Engineer: The target is a flavin reductase family protein: MTHNPGNDATDGISPLEFRQTLGRFASGVTIVTAQDGEERRGMTASAFVSVSLTPPLILVSVDKRAHMHALLGQEDVTHFGVNVLSAAQRHLSDHFAGRPGPDEQVPWFMHERVPLIGGTIAQLVCRKHEVIEAGDHTLYLGFVEYSRYTDDDPLLYFRGQYHELG

The starting nanobody, numbered sequentially, is: QVQLVESGGGLVQPGGSLRLSCVDSRSDSGLYIMNWYRQAPGKERELVAALNDEGITDYADSVKGRFTISRDNAKNTVYLQMRDLKPEDTAVYYCNLMDSLFLYGLPWGQGTQVTVSS

Predicted structure:
Amino acid sequence: MTHNPGNDATDGISPLEFRQTLGRFASGVTIVTAQDGEERRGMTASAFVSVSLTPPLILVSVDKRAHMHALLGQEDVTHFGVNVLSAAQRHLSDHFAGRPGPDEQVPWFMHERVPLIGGTIAQLVCRKHEVIEAGDHTLYLGFVEYSRYTDDDPLLYFRGQYHELG
Amino acid sequence: QVQLVESGGGLVQPGGSLRLSCVDSRSDSGLYIMNWYRQAPGKERELVAALNDEGITDYADSVKGRFTISRDNAKNTVYLQMRDLKPEDTAVYYCNLMDSLFLYGLPWGQGTQVTVSS
Repeated sequence: MTHNPGNDATDGISPLEFRQTLGRFASGVTIVTAQDGEERRGMTASAFVSVSLTPPLILVSVDKRAHMHALLGQEDVTHFGVNVLSAAQRHLSDHFAGRPGPDEQVPWFMHERVPLIGGTIAQLVCRKHEVIEAGDHTLYLGFVEYSRYTDDDPLLYFRGQYHELG
Repeated sequence: QVQLVESGGGLVQPGGSLRLSCVDSRSDSGLYIMNWYRQAPGKERELVAALNDEGITDYADSVKGRFTISRDNAKNTVYLQMRDLKPEDTAVYYCNLMDSLFLYGLPWGQGTQVTVSS
């Protein structure tokens, strides 16, 4: 089995060890969405956490290099969506991770002024609550103003691979 | 700065072999899921082969047993060894890298053309 390769307390563990260790934490897959002028933008994200019930808070972690980071950093962008993918929607995970197929159609719909993705097993509309810089990512706490869910099965991610319940 | 460069395509007869290469200018290619896609004229781009950071591979059914994905970390190079090529394998082949933890994908390269015809 893989061992801890890092021995220098000032540097922490290596990026490879970090990715492989954290990959053991199975997750769903989300698309973070936001309105960019007249365009709708999305970004695949596995780093989603439920944070609080009162108030109802979630957290998403967004890479500083991503276009979504620049968009969510704008003062007039006050809200964002979180869309939990179904088992049938691996293609959307690939699409918003920068791996789109030709002629892919995203089933966008709007909740008020926030874009969301149809066919997902859950949608959240979040107002930005707090923004925290954390290394090479920024953490966005969102106050959940609206949510919806279905009983469909999730797309799962584990050890660098997509999976389904079963 | 990320730059993916595919090479090794060409014209080959049915039953022939080619080895495609994808060079990643970054020195940390072992941190990514490595993918080969292909796109034939008039068709959607499709995943052909994937190799994750733990050595787990995944192949499209249409190429299983004929294609092999591998990497050489010393050269920051991903390979697609294609054997027993068929006319339906004719396509532009693209490599792509994806962050194995955060699911961030890197931009596509320009691709390399593979043509299988007599």

Analyst: All structures and binding effects here are computed, not measured.

Engineer: What do I56→L in the binder's CDR2 and L101→V in CDR3 do?

Analyst: Predicted affinity holds steady, so neither is kept. Leucine still meets target Q161. The shorter valine loses target F18 and L22, but retains R19 and the backbone hydrogen bond to S46.

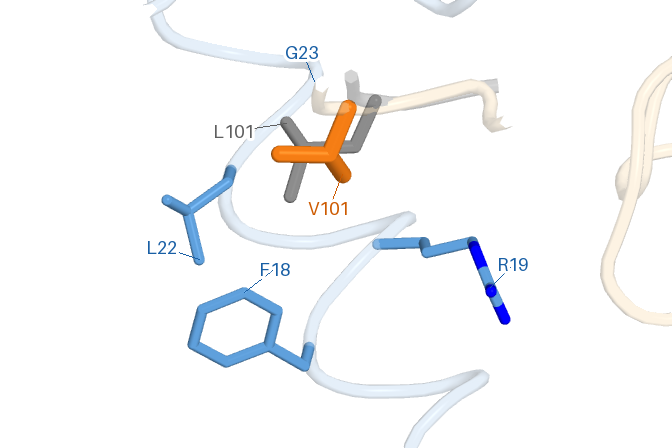
L101→V beside target F18, R19, L22 and G23, with the old side chain gray, the new orange and target residues blue. In every panel, a dashed line is a polar contact in that particular model; the description keeps to bonds found in a majority of the models.

Engineer: And L103→F with G105→L, both in CDR3?

Analyst: This variant is predicted to bind better and becomes the best design so far. Phenylalanine keeps target T44 and Y157, trading V29 and S46 for A97 and Y162. Leucine rests against target G98, giving up glycine's backbone hydrogen bond to A97. Added nonpolar surface may help, though either replacement could be responsible.

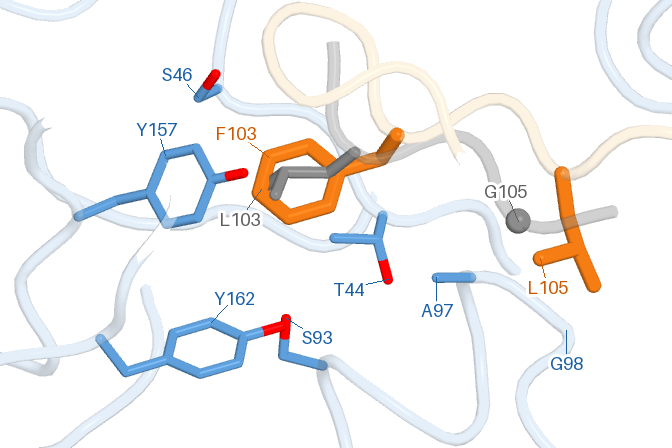
L103→F and G105→L among target T44, A97, G98, Y157 and Y162.

Engineer: What about Y104→L, between those two?

Analyst: It performs about the same in silico and is set aside. Both side chains lie against target R65, so that contact apparently needs no ring.

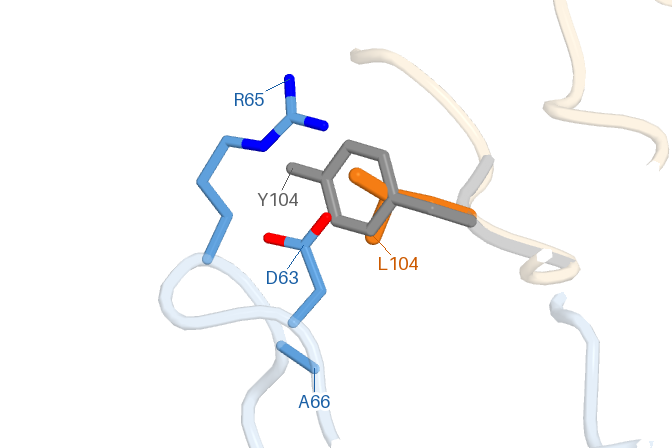
Y104→L near target D63, R65 and A66.

Engineer: How does M98→F in CDR3 fare?

Analyst: Predicted affinity rises, and the replacement carries forward. Methionine touches target R99, while phenylalanine also reaches A97. A rigid, flat ring may fit better against the arginine, even though some contacts elsewhere disappear.

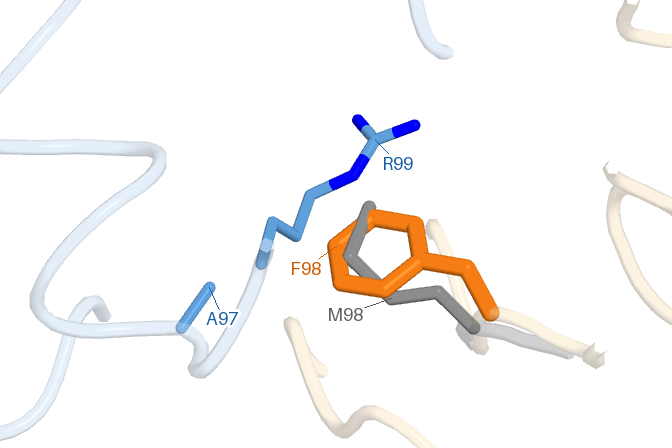
M98→F beside target A97 and R99.

Engineer: Next, I33→T in CDR1?

Analyst: It is predicted to improve binding and joins the best design so far. Isoleucine only grazes target G160, and the smaller, polar threonine has no lasting target contact, so the contacts don't explain the gain.

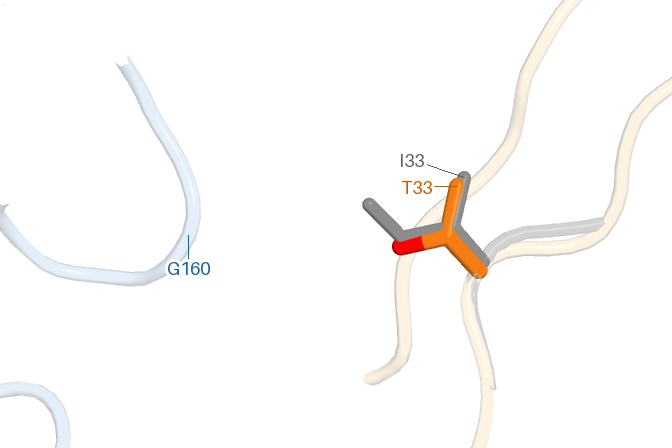
I33→T near target G160.

Engineer: What happens with L105→F?

Analyst: Predicted binding is essentially unchanged, so leucine stays. The ring keeps target G98 and R99, adds D94 and A97, and hydrogen-bonds to A97 backbone to backbone. But binder F98 loses its hold on target A97 and R99, so the rings may compete for one surface.

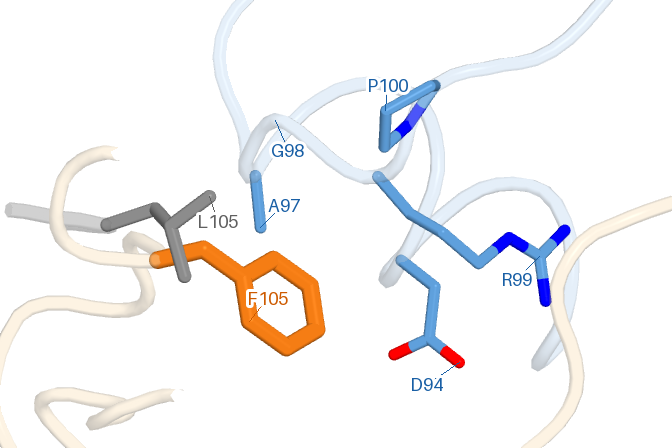
L105→F beside target D94, A97, G98 and R99.

Engineer: And N52→Y in CDR2 with Y104→I?

Analyst: The pair underperforms in silico and is dropped. Tyrosine settles against target Q161, which asparagine only brushes, and isoleucine extends from target R65 to D63 and A66. However, binder D53 and E54 lose contact with target Q20. The bulkier tyrosine may displace CDR2, but neither replacement is isolated.

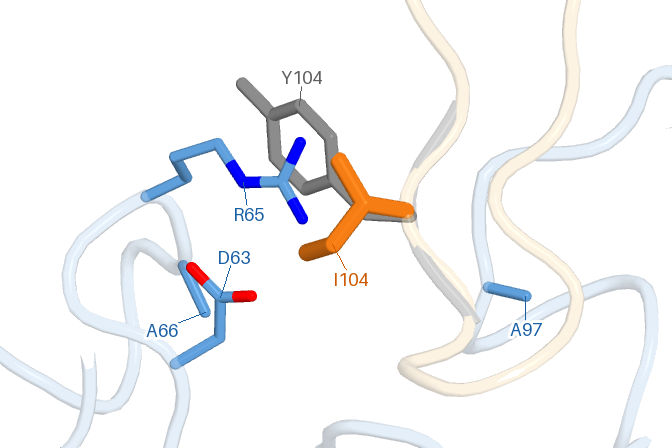
Y104→I near target D63, R65 and A66.

Engineer: What about E54→R in CDR2 with S100→A in CDR3?

Analyst: Predicted affinity falls sharply, and neither stays. Glutamate forms salt bridges with target R24 and R159. Arginine loses both and puts positive charge beside R159, despite a new hydrogen bond to Q161. Alanine preserves serine's backbone bond to target Y157, making charge reversal the likelier cause.

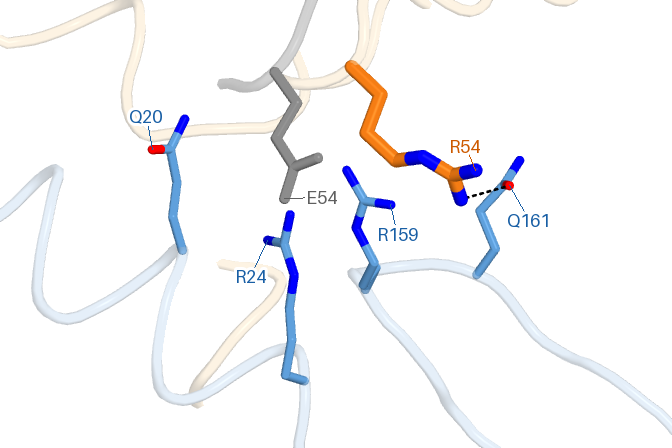
E54→R among target Q20, R24, R159 and Q161.

Engineer: Then M34→K in CDR1 with D53→L in CDR2?

Analyst: The variant is a comparable predicted binder and isn't adopted. Neither residue at 34 steadily touches the target. Leucine swaps aspartate's contact with target L16 and backbone bond to Q20 for packing against R19 and Q20, possibly an even exchange.

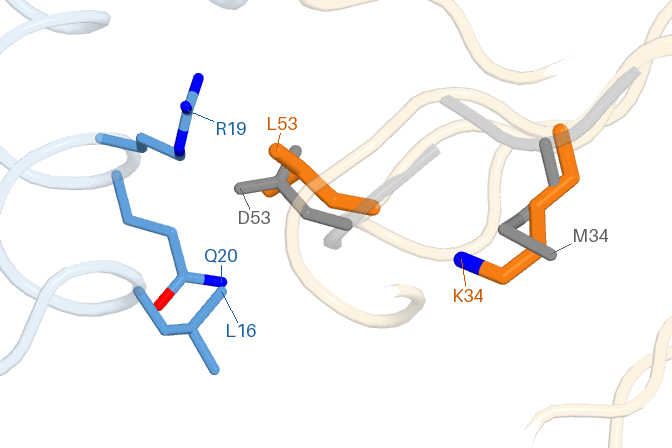
D53→L and M34→K, with target L16, R19 and Q20.

Engineer: How about Y32→Q in CDR1?

Analyst: It is predicted to impair binding, so tyrosine remains. Tyrosine only skims target R19 and R65. Glutamine leans on R19, but neighboring binder L31 loses target P15 and R19. The ring may help by holding CDR1 in shape.

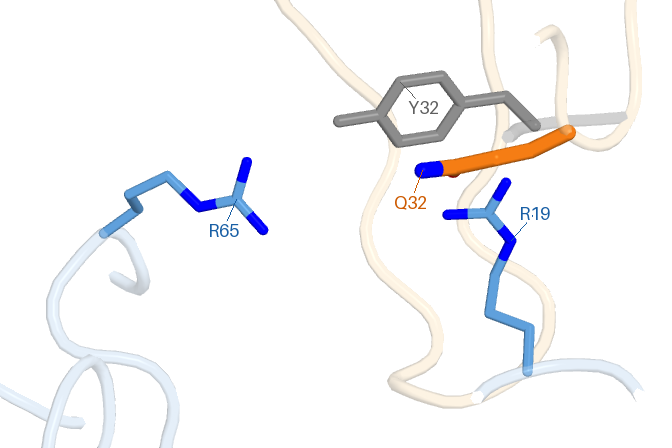
Y32→Q near target R19 and R65.

Engineer: And L101→Q?

Analyst: Predicted affinity hardly moves, and leucine is retained. Glutamine keeps leucine's contacts with target F18 and R19 and adds a hydrogen bond to R19. That bond may merely repay the cost of shedding water from a polar group.

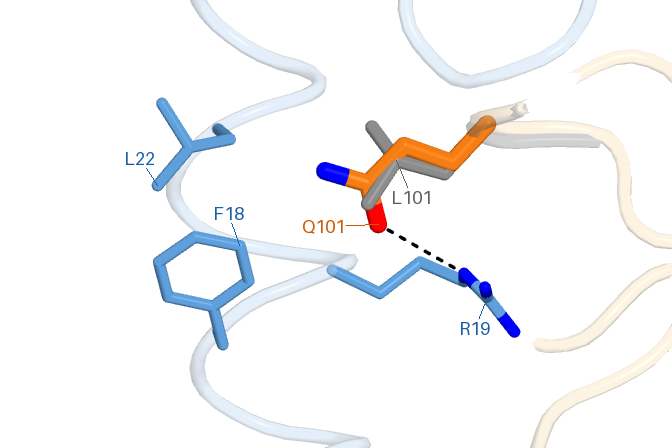
L101→Q beside target F18, R19 and L22.

Engineer: What do N52→P and, in CDR3, D99→E do?

Analyst: They give a poorer predicted binder and are discarded. Proline loses asparagine's faint contacts with target R159 and Q161. Aspartate forms salt bridges with target R19 and R65, whereas the longer glutamate just grazes R19. Reach may matter as well as charge, though proline could also distort CDR2.

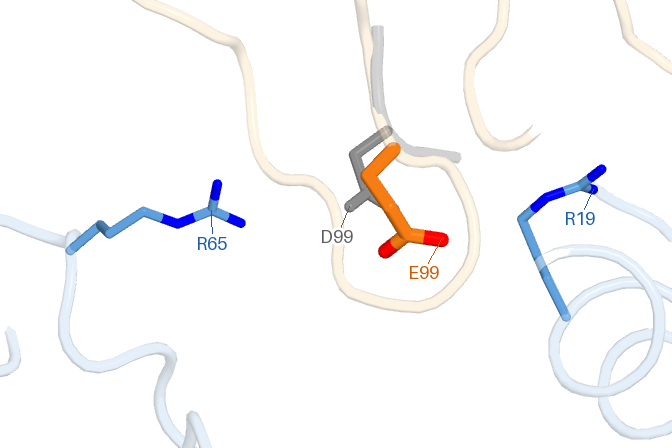
D99→E near target R19 and R65.

Engineer: What about L31→G in CDR1 with F103→Y?

Analyst: This variant is predicted to bind worse and is left behind. Leucine covers target P15, L16 and R19, while glycine has little contact beyond a backbone bond to R19. Tyrosine keeps phenylalanine's contacts and hydrogen-bonds to target S46. Lost packing at 31 is a plausible cause, though the added hydroxyl may also carry a cost.

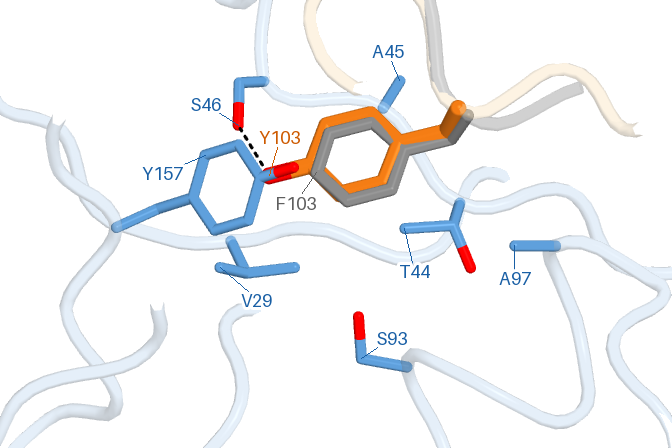
F103→Y among target T44, A45, S46, A97 and Y157.

Engineer: And F103→L alone, restoring the starting residue?

Analyst: It underperforms badly in silico, so phenylalanine stays. Leucine retains target T44, S46 and Y157 but loses A45 and A97, and binder D99 loses its salt bridge to target R65. The ring probably fills this site and positions the loop, suggesting it contributed to the earlier gain alongside G105→L.

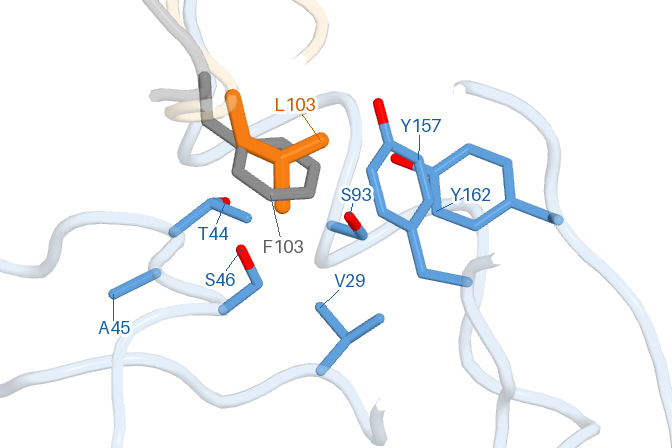
F103→L among target T44, A45, S46 and Y157.

Engineer: How do D99→S and S100→F fare together?

Analyst: They are predicted to bind far worse and are rejected. No reliable bound arrangement emerges, so their contacts are unknown. Removing the charge that pairs with target R19 and R65 could hurt, as could a bulky ring where the backbone bonds to target Y157.

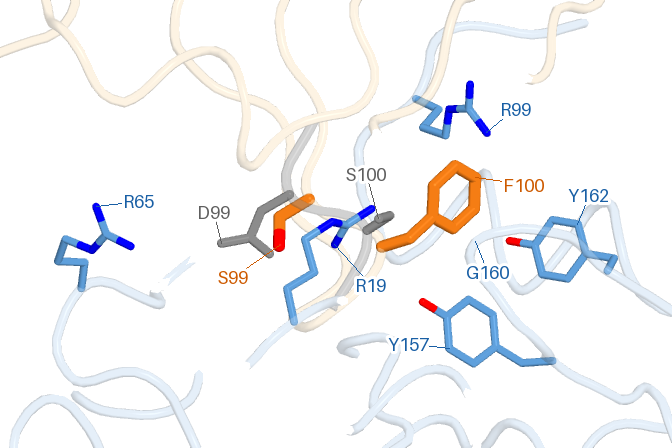
D99→S and S100→F near target R19, R65 and Y157.

Engineer: What about F98→R with F103→L?

Analyst: Predicted affinity falls, and both phenylalanines remain. Arginine leaves target A97 and R99 for a salt bridge with D94, contact with Y157 and a hydrogen bond to Y162. Leucine again loses target A45 and A97. The drop is smaller than with F103→L alone, so arginine may partly compensate.

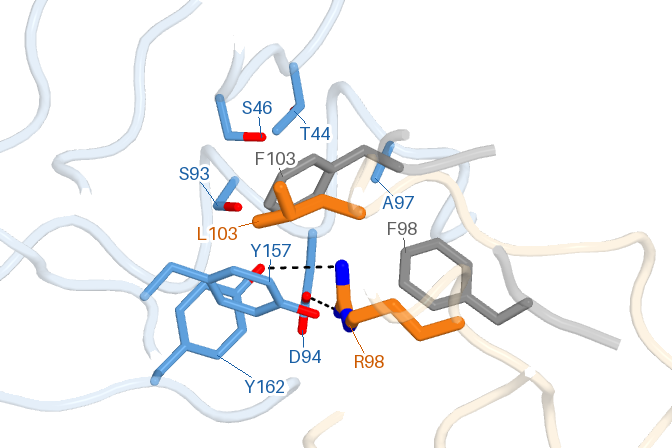
F98→R and F103→L among target T44, D94, A97, Y157 and Y162.

Engineer: And S100→R?

Analyst: It is a poorer predicted binder, so serine stays. Arginine keeps the backbone bond to target Y157 and adds contact with G160. The contacts show no clear cause, though a long, positive side chain may suit this arginine-rich surface poorly.

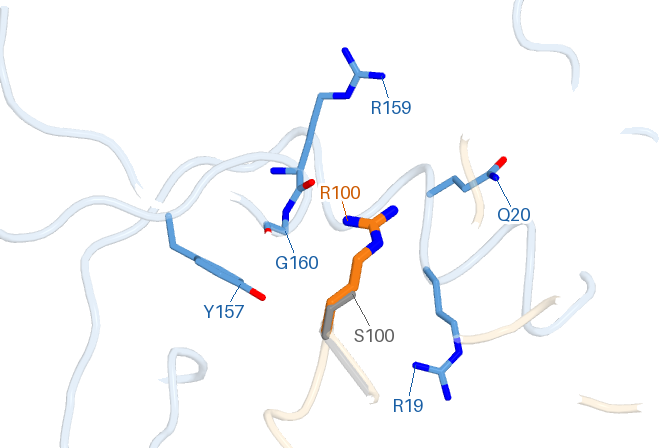
S100→R near target R19, Y157, R159 and G160.

Engineer: Which design is best overall?

Analyst: The one carrying I33→T, M98→F, L103→F and G105→L. It is predicted to bind far better than the start, with moderate confidence in the modelled interface: QVQLVESGGGLVQPGGSLRLSCVDSRSDSGLYTMNWYRQAPGKERELVAALNDEGITDYADSVKGRFTISRDNAKNTVYLQMRDLKPEDTAVYYCNLFDSLFFYLLPWGQGTQVTVSS

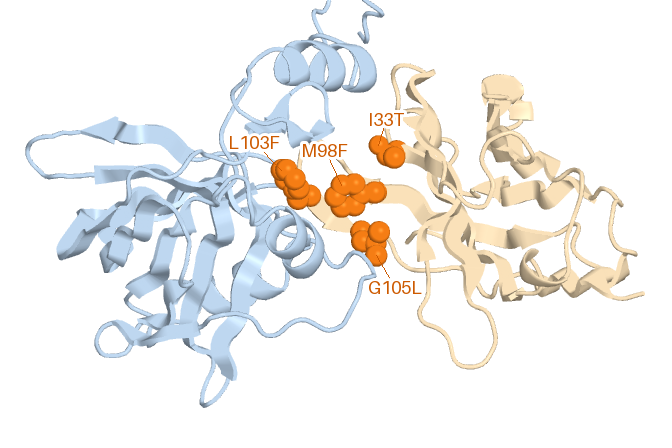
The final complex, target pale blue and binder pale orange, with side chains that differ from the start as orange spheres.

Engineer: What does this target want from a binder?

Analyst: The predictions favor aromatic packing from CDR3, supported by well-placed acids. The clearest preference is phenylalanine at binder 103, against target T44, A45, S46, A97 and Y157. Phenylalanine also suits binder 98, against target A97 and R99, and threonine is favored over isoleucine at 33.

With less certainty, since their replacements came in pairs, the predictions favor binder E54 facing target R24 and R159, binder D99 facing target R19 and R65, and binder L31 covering target P15, L16 and R19. Binder positions 101, 104 and 105 tolerate some variation, without predicted gain from extra contacts.

They argue against leucine at binder 103, arginine at 54, large side chains at 100 and glutamine in place of Y32.